The starting design is a nanobody of 119 residues, and the prediction finds no reliable way to seat it on its target, a 4Fe-4S dicluster domain-containing protein from a Thorarchaeota archaeon. All structures here are predicted, and every binding outcome is computed from their interfaces rather than measured.

Target sequence: MPKKAKRIIVDTKLCKGCHICISVCPYGVLRKDDEVDNRGFFLPIVYDLEACKVCRLCEMECPDFAICVVE

Starting design: QVQLAETGGGLVQPGGARTLSCAASESLFNLKKVGWYRQAPGKPRELVAEIRRDGTINYGDSLKGRFTISRDNAANTVNLQMNNLAPEDTALYYCNALLNEDYTLYLYWGQGTQVTVSS

The two are predicted to dock like this:
Amino acid sequence: MPKKAKRIIVDTKLCKGCHICISVCPYGVLRKDDEVDNRGFFLPIVYDLEACKVCRLCEMECPDFAICVVE
Amino acid sequence: QVQLAETGGGLVQPGGARTLSCAASESLFNLKKVGWYRQAPGKPRELVAEIRRDGTINYGDSLKGRFTISRDNAANTVNLQMNNLAPEDTALYYCNALLNEDYTLYLYWGQGTQVTVSS
């Protein structure tokens, strides 16, 4: 009955580390990395995939279309 | 996908010592960092120790230098040496690991091993 995410994909070619996805997630699924990637951005970490309710707010709000939820 | 298996939990007398071990299904060289967290009943999960790929180590603030994390590359384990244990150290201890998997950073958790320090 509750939807379950199999994974959350962040396309590192598109993501610029704005962290809107972290802000909009009400369930604490995502966190900011404390290290920069090879482009100098702090990428989101899938911290607690099991908490995801597949609301897709992170997906809908990403300005770079870099994140999606896979059921 | 990383499976993590914690071992070494159990009952300990106050002042005692114990080593926890976390075996990973991936080479430790592929993991961005590996760490130990703990959660006592009714409390939030807190960092105990973590070690990054480059060898950088961070410890939780409340441990007073009693705990040491180390990496055993030959056994592919990350070990937590706990000394001078007290009842407040009673908790479920979790291993976790951060992996970059197909453009995405994932944090994987083990199922945990219980450490109980009798009062």

Residues are numbered sequentially along each chain, without an antibody numbering scheme. Every mutation is in the nanobody, and each design is made from, and compared with, the best design so far.

The first design carries L105D, which puts a negative charge in the CDR3 loop. With the starting pose unsettled, Leu105 has no known partners. The mutation is predicted to weaken binding and is dropped. The nanobody still has no definite position, so contacts cannot explain the loss.

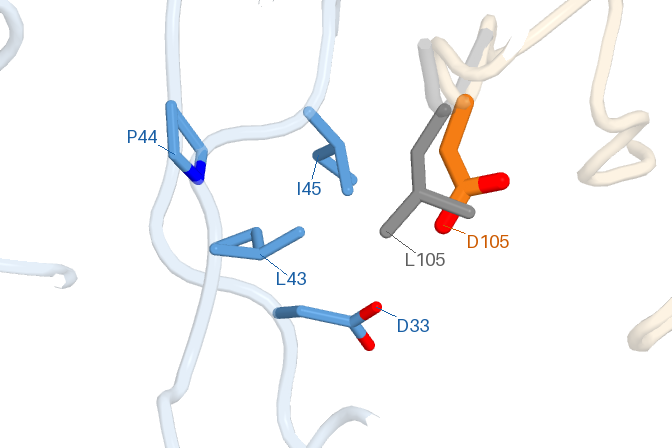
L105D near target Asp33, Leu43, Pro44 and Ile45, with the old side chain in gray, the new one in orange and target residues in blue. Throughout, dashed lines are the polar contacts of just the one model drawn; the text goes by what most predictions agree on, which may be fewer bonds.

L105K gives the same unplaced leucine a positive charge instead. This design scores above the start and becomes the best design so far. A defined pose appears, in which Lys105 forms salt bridges with target Asp33 and Glu35, lies against Asp33 and Ile45, and makes a backbone-to-backbone hydrogen bond with Val46. Lysine probably suits the site because its hydrocarbon stem can cover Ile45 while its charged tip reaches the acidic loop.

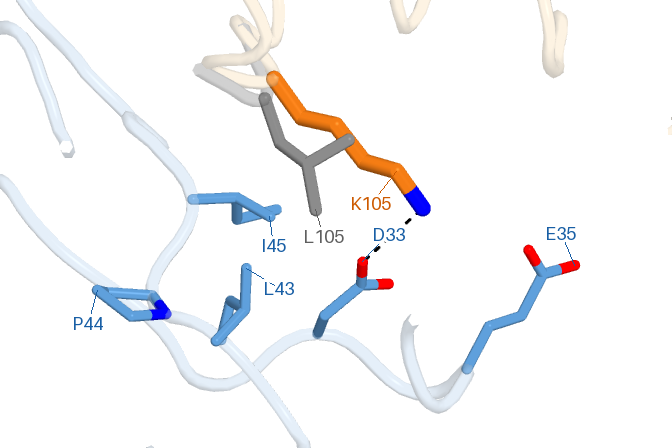
L105K with target Asp33, Glu35, Leu43, Pro44 and Ile45.

The next design pairs L98I with K105T in CDR3. Leu98 only grazes target Ile45, while Lys105 bridges to Asp33 and Glu35. The modelled interaction gets much weaker, and neither mutation is kept. The pose is no longer reliable. Losing the lysine's charge is a plausible cause, but the two changes cannot be separated.

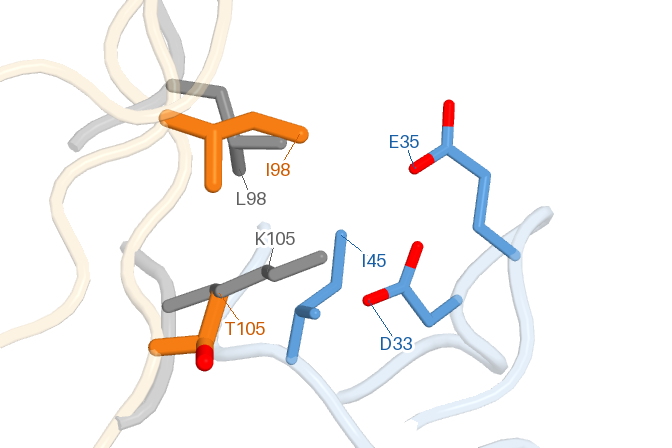
K105T and L98I with target Asp33, Glu35 and Ile45.

K105I alone exchanges that lysine, with its salt bridges and its contact with target Ile45, for a branched hydrocarbon. The calculation disfavors it, so lysine stays. Again the nanobody has no settled position, which suggests that a hydrophobic side chain here is not enough to anchor it.

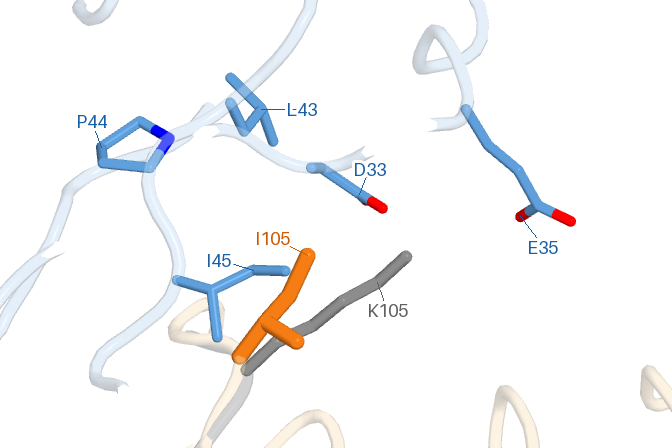
K105I with target Asp33, Glu35, Leu43, Pro44 and Ile45.

In CDR1, K32T replaces a lysine that has no consistent partner on the target. The mutation is predicted to be harmful and is set aside. The pose becomes uncertain, a result that direct contacts do not explain. Lys32 may offer longer-range attraction to the acidic loop, or help shape the nanobody's own loops.

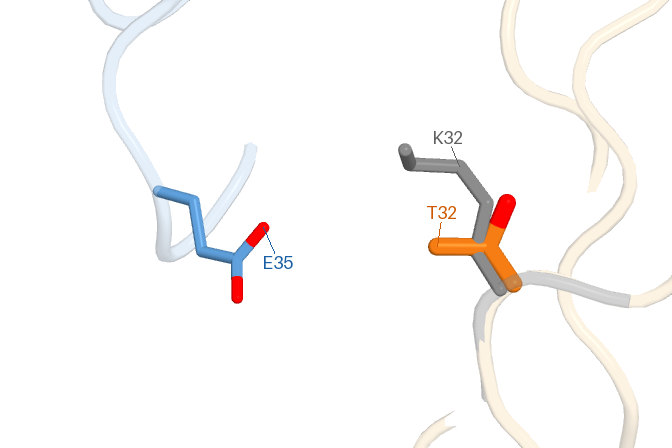
K32T with target Glu35.

D102E and Y103M come together in CDR3, where Asp102 forms a salt bridge with target Arg7 and Tyr103 brushes Thr12. The pair is predicted to strengthen binding, and both are carried forward. Glu102 keeps the bridge to Arg7, and Met103 rests against Asp11. The longer acid or the more flexible methionine could ease the fit, but this design cannot assign the gain to either.

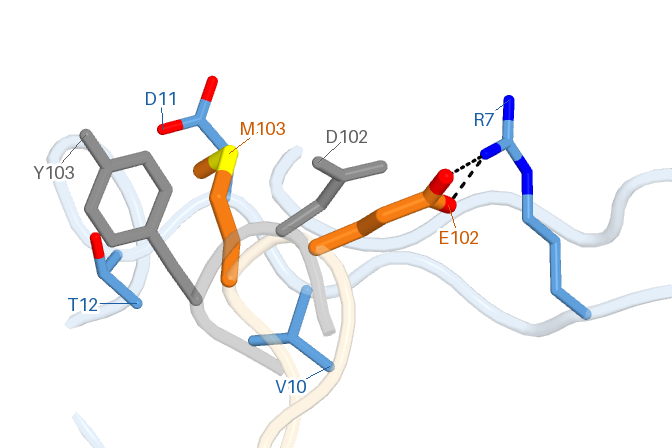
Y103M and D102E with target Arg7, Val10, Asp11 and Thr12.

Another pair combines R52K in CDR2 with K105Y. Arg52 forms salt bridges with target Asp34 and Glu35 and lies against the latter, while Lys105 pairs with Asp33 and Glu35. The design scores below the best design so far and is discarded. Lys52 holds Glu35 but not Asp34, and Tyr105 keeps only the Ile45 contact and the backbone bond to Val46. Elsewhere in the nanobody, Lys32 bridges to Asp33 and Glu35 and Leu98 settles against Ile45, but framework Trp109 loses its hydrogen bond to the backbone of target Tyr47. The new charge pairs apparently fail to replace the old ones, though neither mutation is tested alone here.

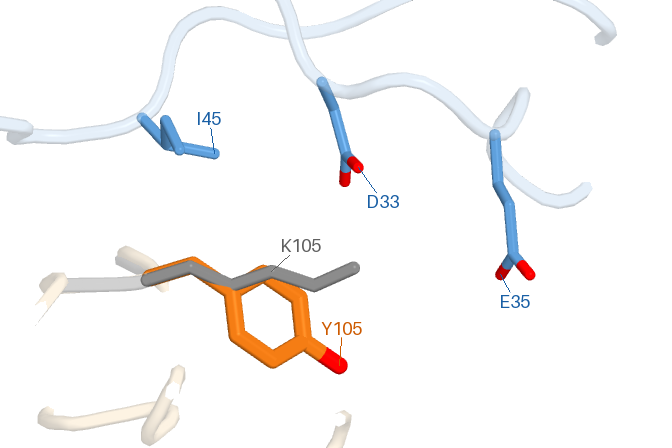
K105Y with target Asp33, Glu35 and Ile45.

L107V shortens a CDR3 residue that lies against target Tyr47 and bonds, backbone to backbone, with Val46. The calculation favors it, and valine is retained. Val107 makes the same contacts as leucine, so they leave the gain unexplained. The backbone bonds from positions 105 and 107 do suggest that CDR3 runs alongside the target's strand, much like an added strand of a sheet.

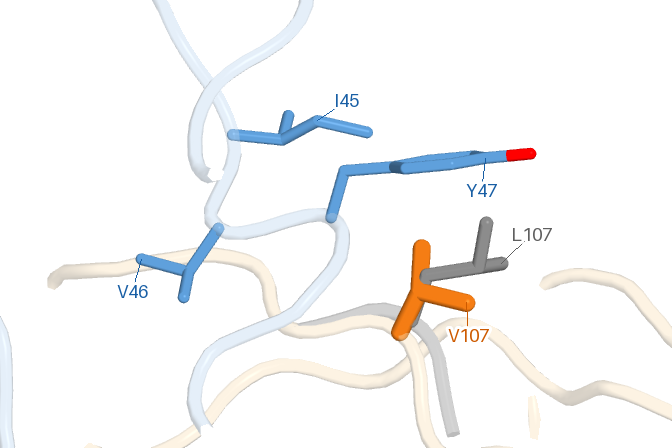
L107V with target Ile45, Val46 and Tyr47.

Y106F removes the hydroxyl from a CDR3 tyrosine that hydrogen-bonds to the backbone of target Ile8 and rests on Val46. Predicted binding weakens sharply, and tyrosine is kept. With phenylalanine the nanobody cannot be placed reliably. Since the ring is unchanged, the hydroxyl's bond to Ile8 is probably what fixes this part of the loop.

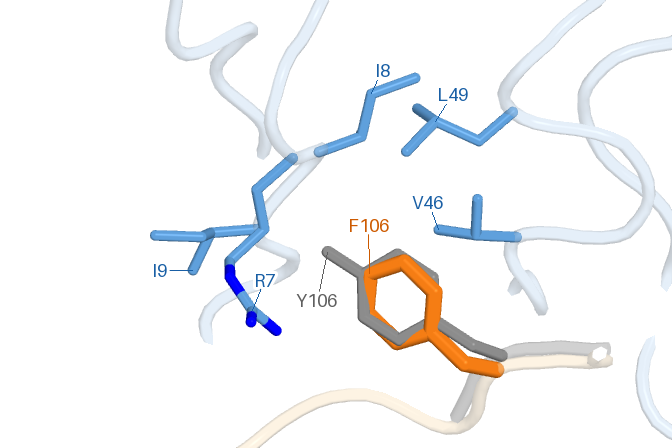
Y106F with target Arg7, Ile8, Ile9, Val46 and Leu49.

E50A takes away a negative charge in CDR2 that sits near another, target Asp34. The modelled interaction gets weaker, so Glu50 remains. Ala50 has no persistent contact with the target, and relief of repulsion would have suggested the opposite result. Perhaps the glutamate positions nearby positive side chains within the nanobody, but the interface contacts give no answer.

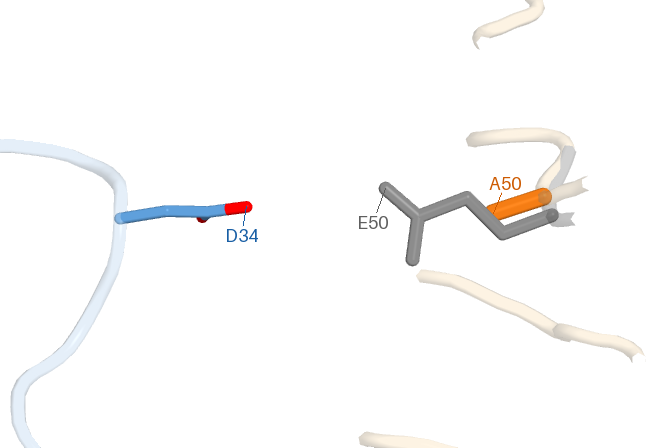
E50A with target Asp34.

M103G removes the side chain that rests against target Asp11. The mutation is predicted to be helpful and joins the best design so far. Gly103 only skims Thr12, and Glu102 loses its salt bridge with target Arg7, but Tyr106 now lies against that arginine and hydrogen-bonds to it. Glycine's small size and backbone freedom may let the loop settle more favorably around Tyr106.

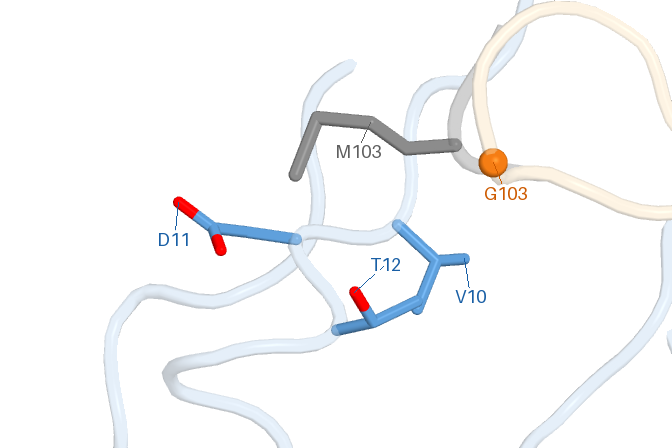
M103G with target Val10, Asp11 and Thr12.

V107M puts a longer, unbranched side chain where valine meets target Tyr47 and bonds through its backbone to Val46. The modelled interaction gets stronger, and methionine is carried forward. The contacts are again unchanged. Flexible methionine may fit the aromatic ring more closely, but size alone is no explanation, because leucine scored below the smaller valine.

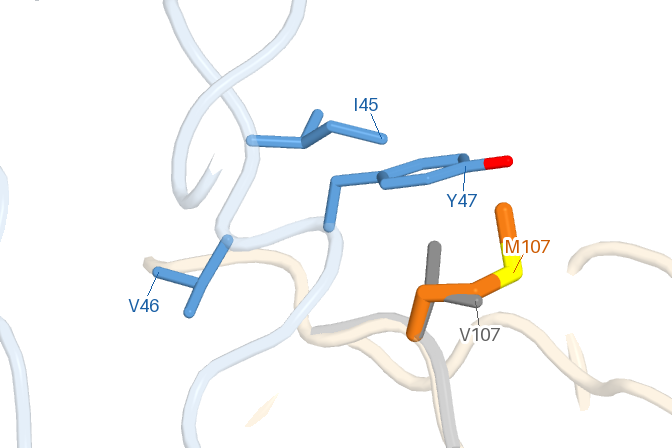
V107M with target Ile45, Val46 and Tyr47.

R52K now appears alone, replacing the arginine that pairs with target Asp34 and Glu35. It is predicted to be harmless but brings no gain, so arginine stays. Lys52 keeps those salt bridges, though it no longer lies against Glu35, and Lys105 loses its own bridge to that residue. Either positive side chain seems to serve. This points toward K105Y as the cause of the earlier pair's loss, although the background has since changed.

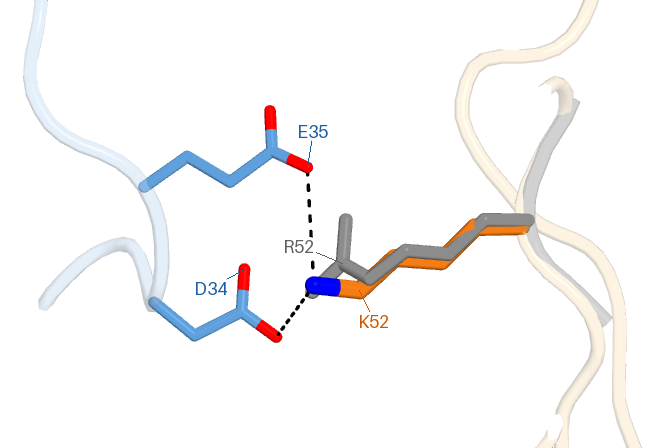
R52K with target Asp34 and Glu35.

G103Y restores the original tyrosine in place of a glycine that has only a glancing contact with target Thr12. This design scores far below the best design so far and is not kept. Tyr103 does gain a contact, against Ile9, but its bulk or its less flexible backbone probably costs the loop more than that contact returns.

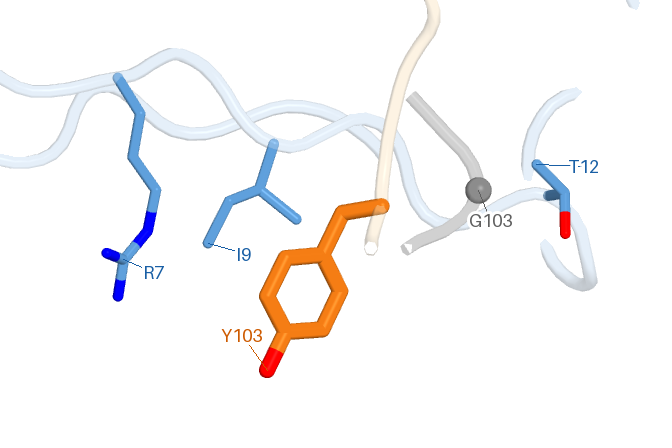
G103Y with target Arg7, Ile9 and Thr12.

T104S trims a methyl group from a CDR3 threonine that lies against target Val10 and hydrogen-bonds to its backbone. The calculation strongly disfavors the change, and threonine stays. Ser104 preserves the hydrogen bond but loses the packing. The methyl group therefore seems important, as a hydrophobic contact and perhaps as a restraint that orients the hydroxyl.

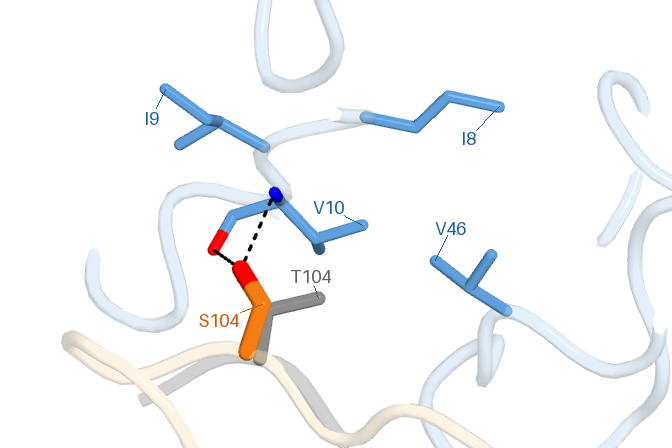
T104S with target Ile8, Ile9, Val10 and Val46.

K105M substitutes a neutral side chain of similar shape for the lysine that spans target Ile45, Asp33 and Glu35. It is predicted to weaken binding greatly and is dropped. Met105 retains the Ile45 contact and the backbone bond to Val46, but no longer engages the acidic residues. This is the clearest evidence that the charge itself matters at this position.

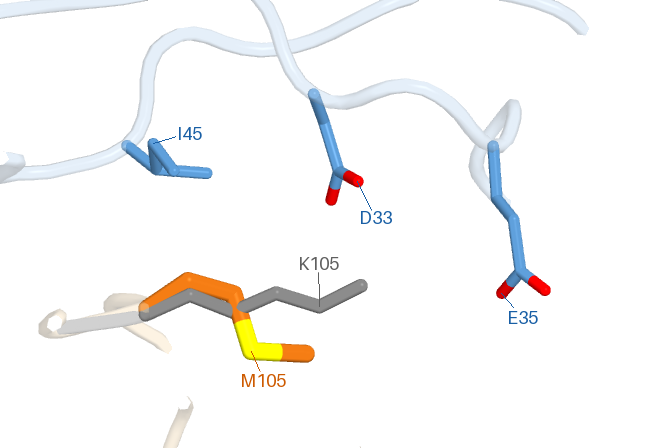
K105M with target Asp33, Glu35 and Ile45.

T104E places a long acidic side chain where threonine packs and hydrogen-bonds at target Val10. The mutation is predicted to be very harmful, so Thr104 is retained. No dependable pose remains. Glutamate cannot donate a hydrogen bond as a hydroxyl does, and its charge is probably unwelcome against a valine.

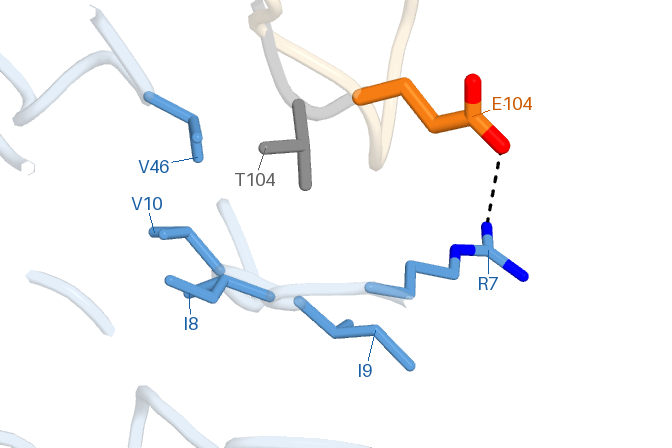
T104E with target Arg7, Ile8, Ile9, Val10 and Val46.

G103L and K105L introduce leucines at the glycine beside target Thr12 and the lysine paired with Asp33 and Glu35. The modelled interaction gets far weaker, and both are discarded. Leu103 meets Asp11, while Leu105 lies against Asp33, Leu43 and Ile45 and keeps the backbone bond to Val46. Nanobody Lys32 takes up salt bridges with Asp33 and Glu35, and Leu98 rests on Ile45. These added contacts apparently cannot replace the glycine and lysine, although each mutation's share of the loss is unknown.

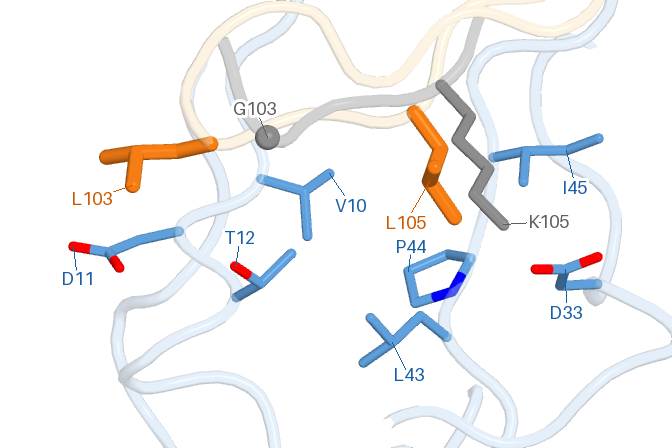
K105L and G103L with target Val10, Asp11, Thr12, Asp33, Leu43, Pro44 and Ile45.

E101H changes a CDR3 glutamate that makes only slight contact with target Arg7. The design scores below the best design so far, and glutamate stays. His101 is just as loosely engaged, and Glu102 regains its salt bridge with Arg7, so the contacts do not account for the loss. A diffuse attraction between Glu101 and the arginine is one possibility.

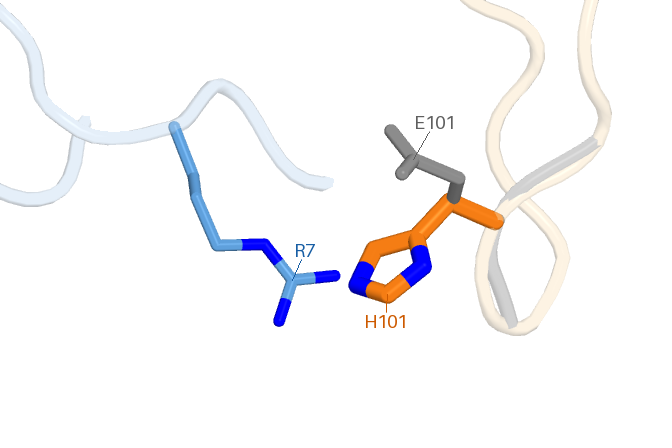
E101H with target Arg7.

The best design overall is the one produced by V107M. It differs from the start by D102E, Y103G, L105K and L107M, scores far above it, and has a confidently predicted interface.

Final design: QVQLAETGGGLVQPGGARTLSCAASESLFNLKKVGWYRQAPGKPRELVAEIRRDGTINYGDSLKGRFTISRDNAANTVNLQMNNLAPEDTALYYCNALLNEEGTKYMYWGQGTQVTVSS

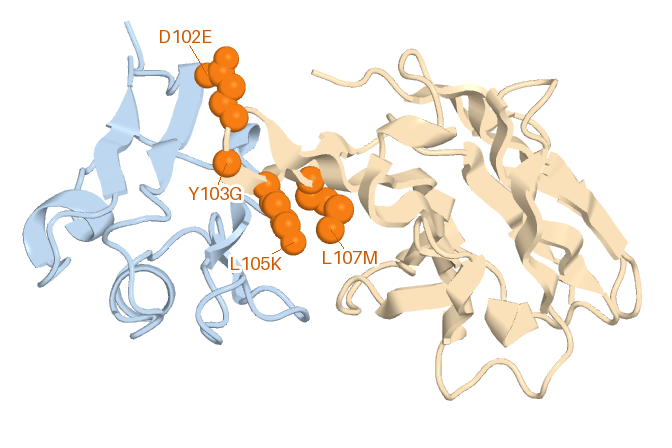
The whole final complex, with the target in pale blue, the nanobody in pale orange and the side chains that differ from the start as orange spheres.

For this target, the predictions favor a CDR3 that lies along the exposed strands, with the backbone at positions 105 and 107 bonded to target Val46. Position 104 calls for threonine, which both packs and hydrogen-bonds at Val10. Position 105 calls for lysine, covering Ile45 and reaching Asp33 and Glu35. Position 106 needs tyrosine, whose hydroxyl finds the Ile8 backbone while the ring lies against Arg7 and Val46. At 107, methionine is the most favored of the hydrophobic residues tried against Tyr47, which framework Trp109 also engages. Glycine is preferred at 103.

The target's acidic loop, Asp33 to Glu35, favors positive partners. Besides Lys105, the nanobody supplies Lys33 opposite Asp34, and position 52, where arginine and lysine score alike.

The predictions argue against neutral or acidic residues at 105, bulk at 103, serine or glutamate at 104, and loss of the hydroxyl at 106. They also favor keeping the nanobody's Lys32, Glu50 and Glu101, even though their direct contacts look negligible or unfavorable.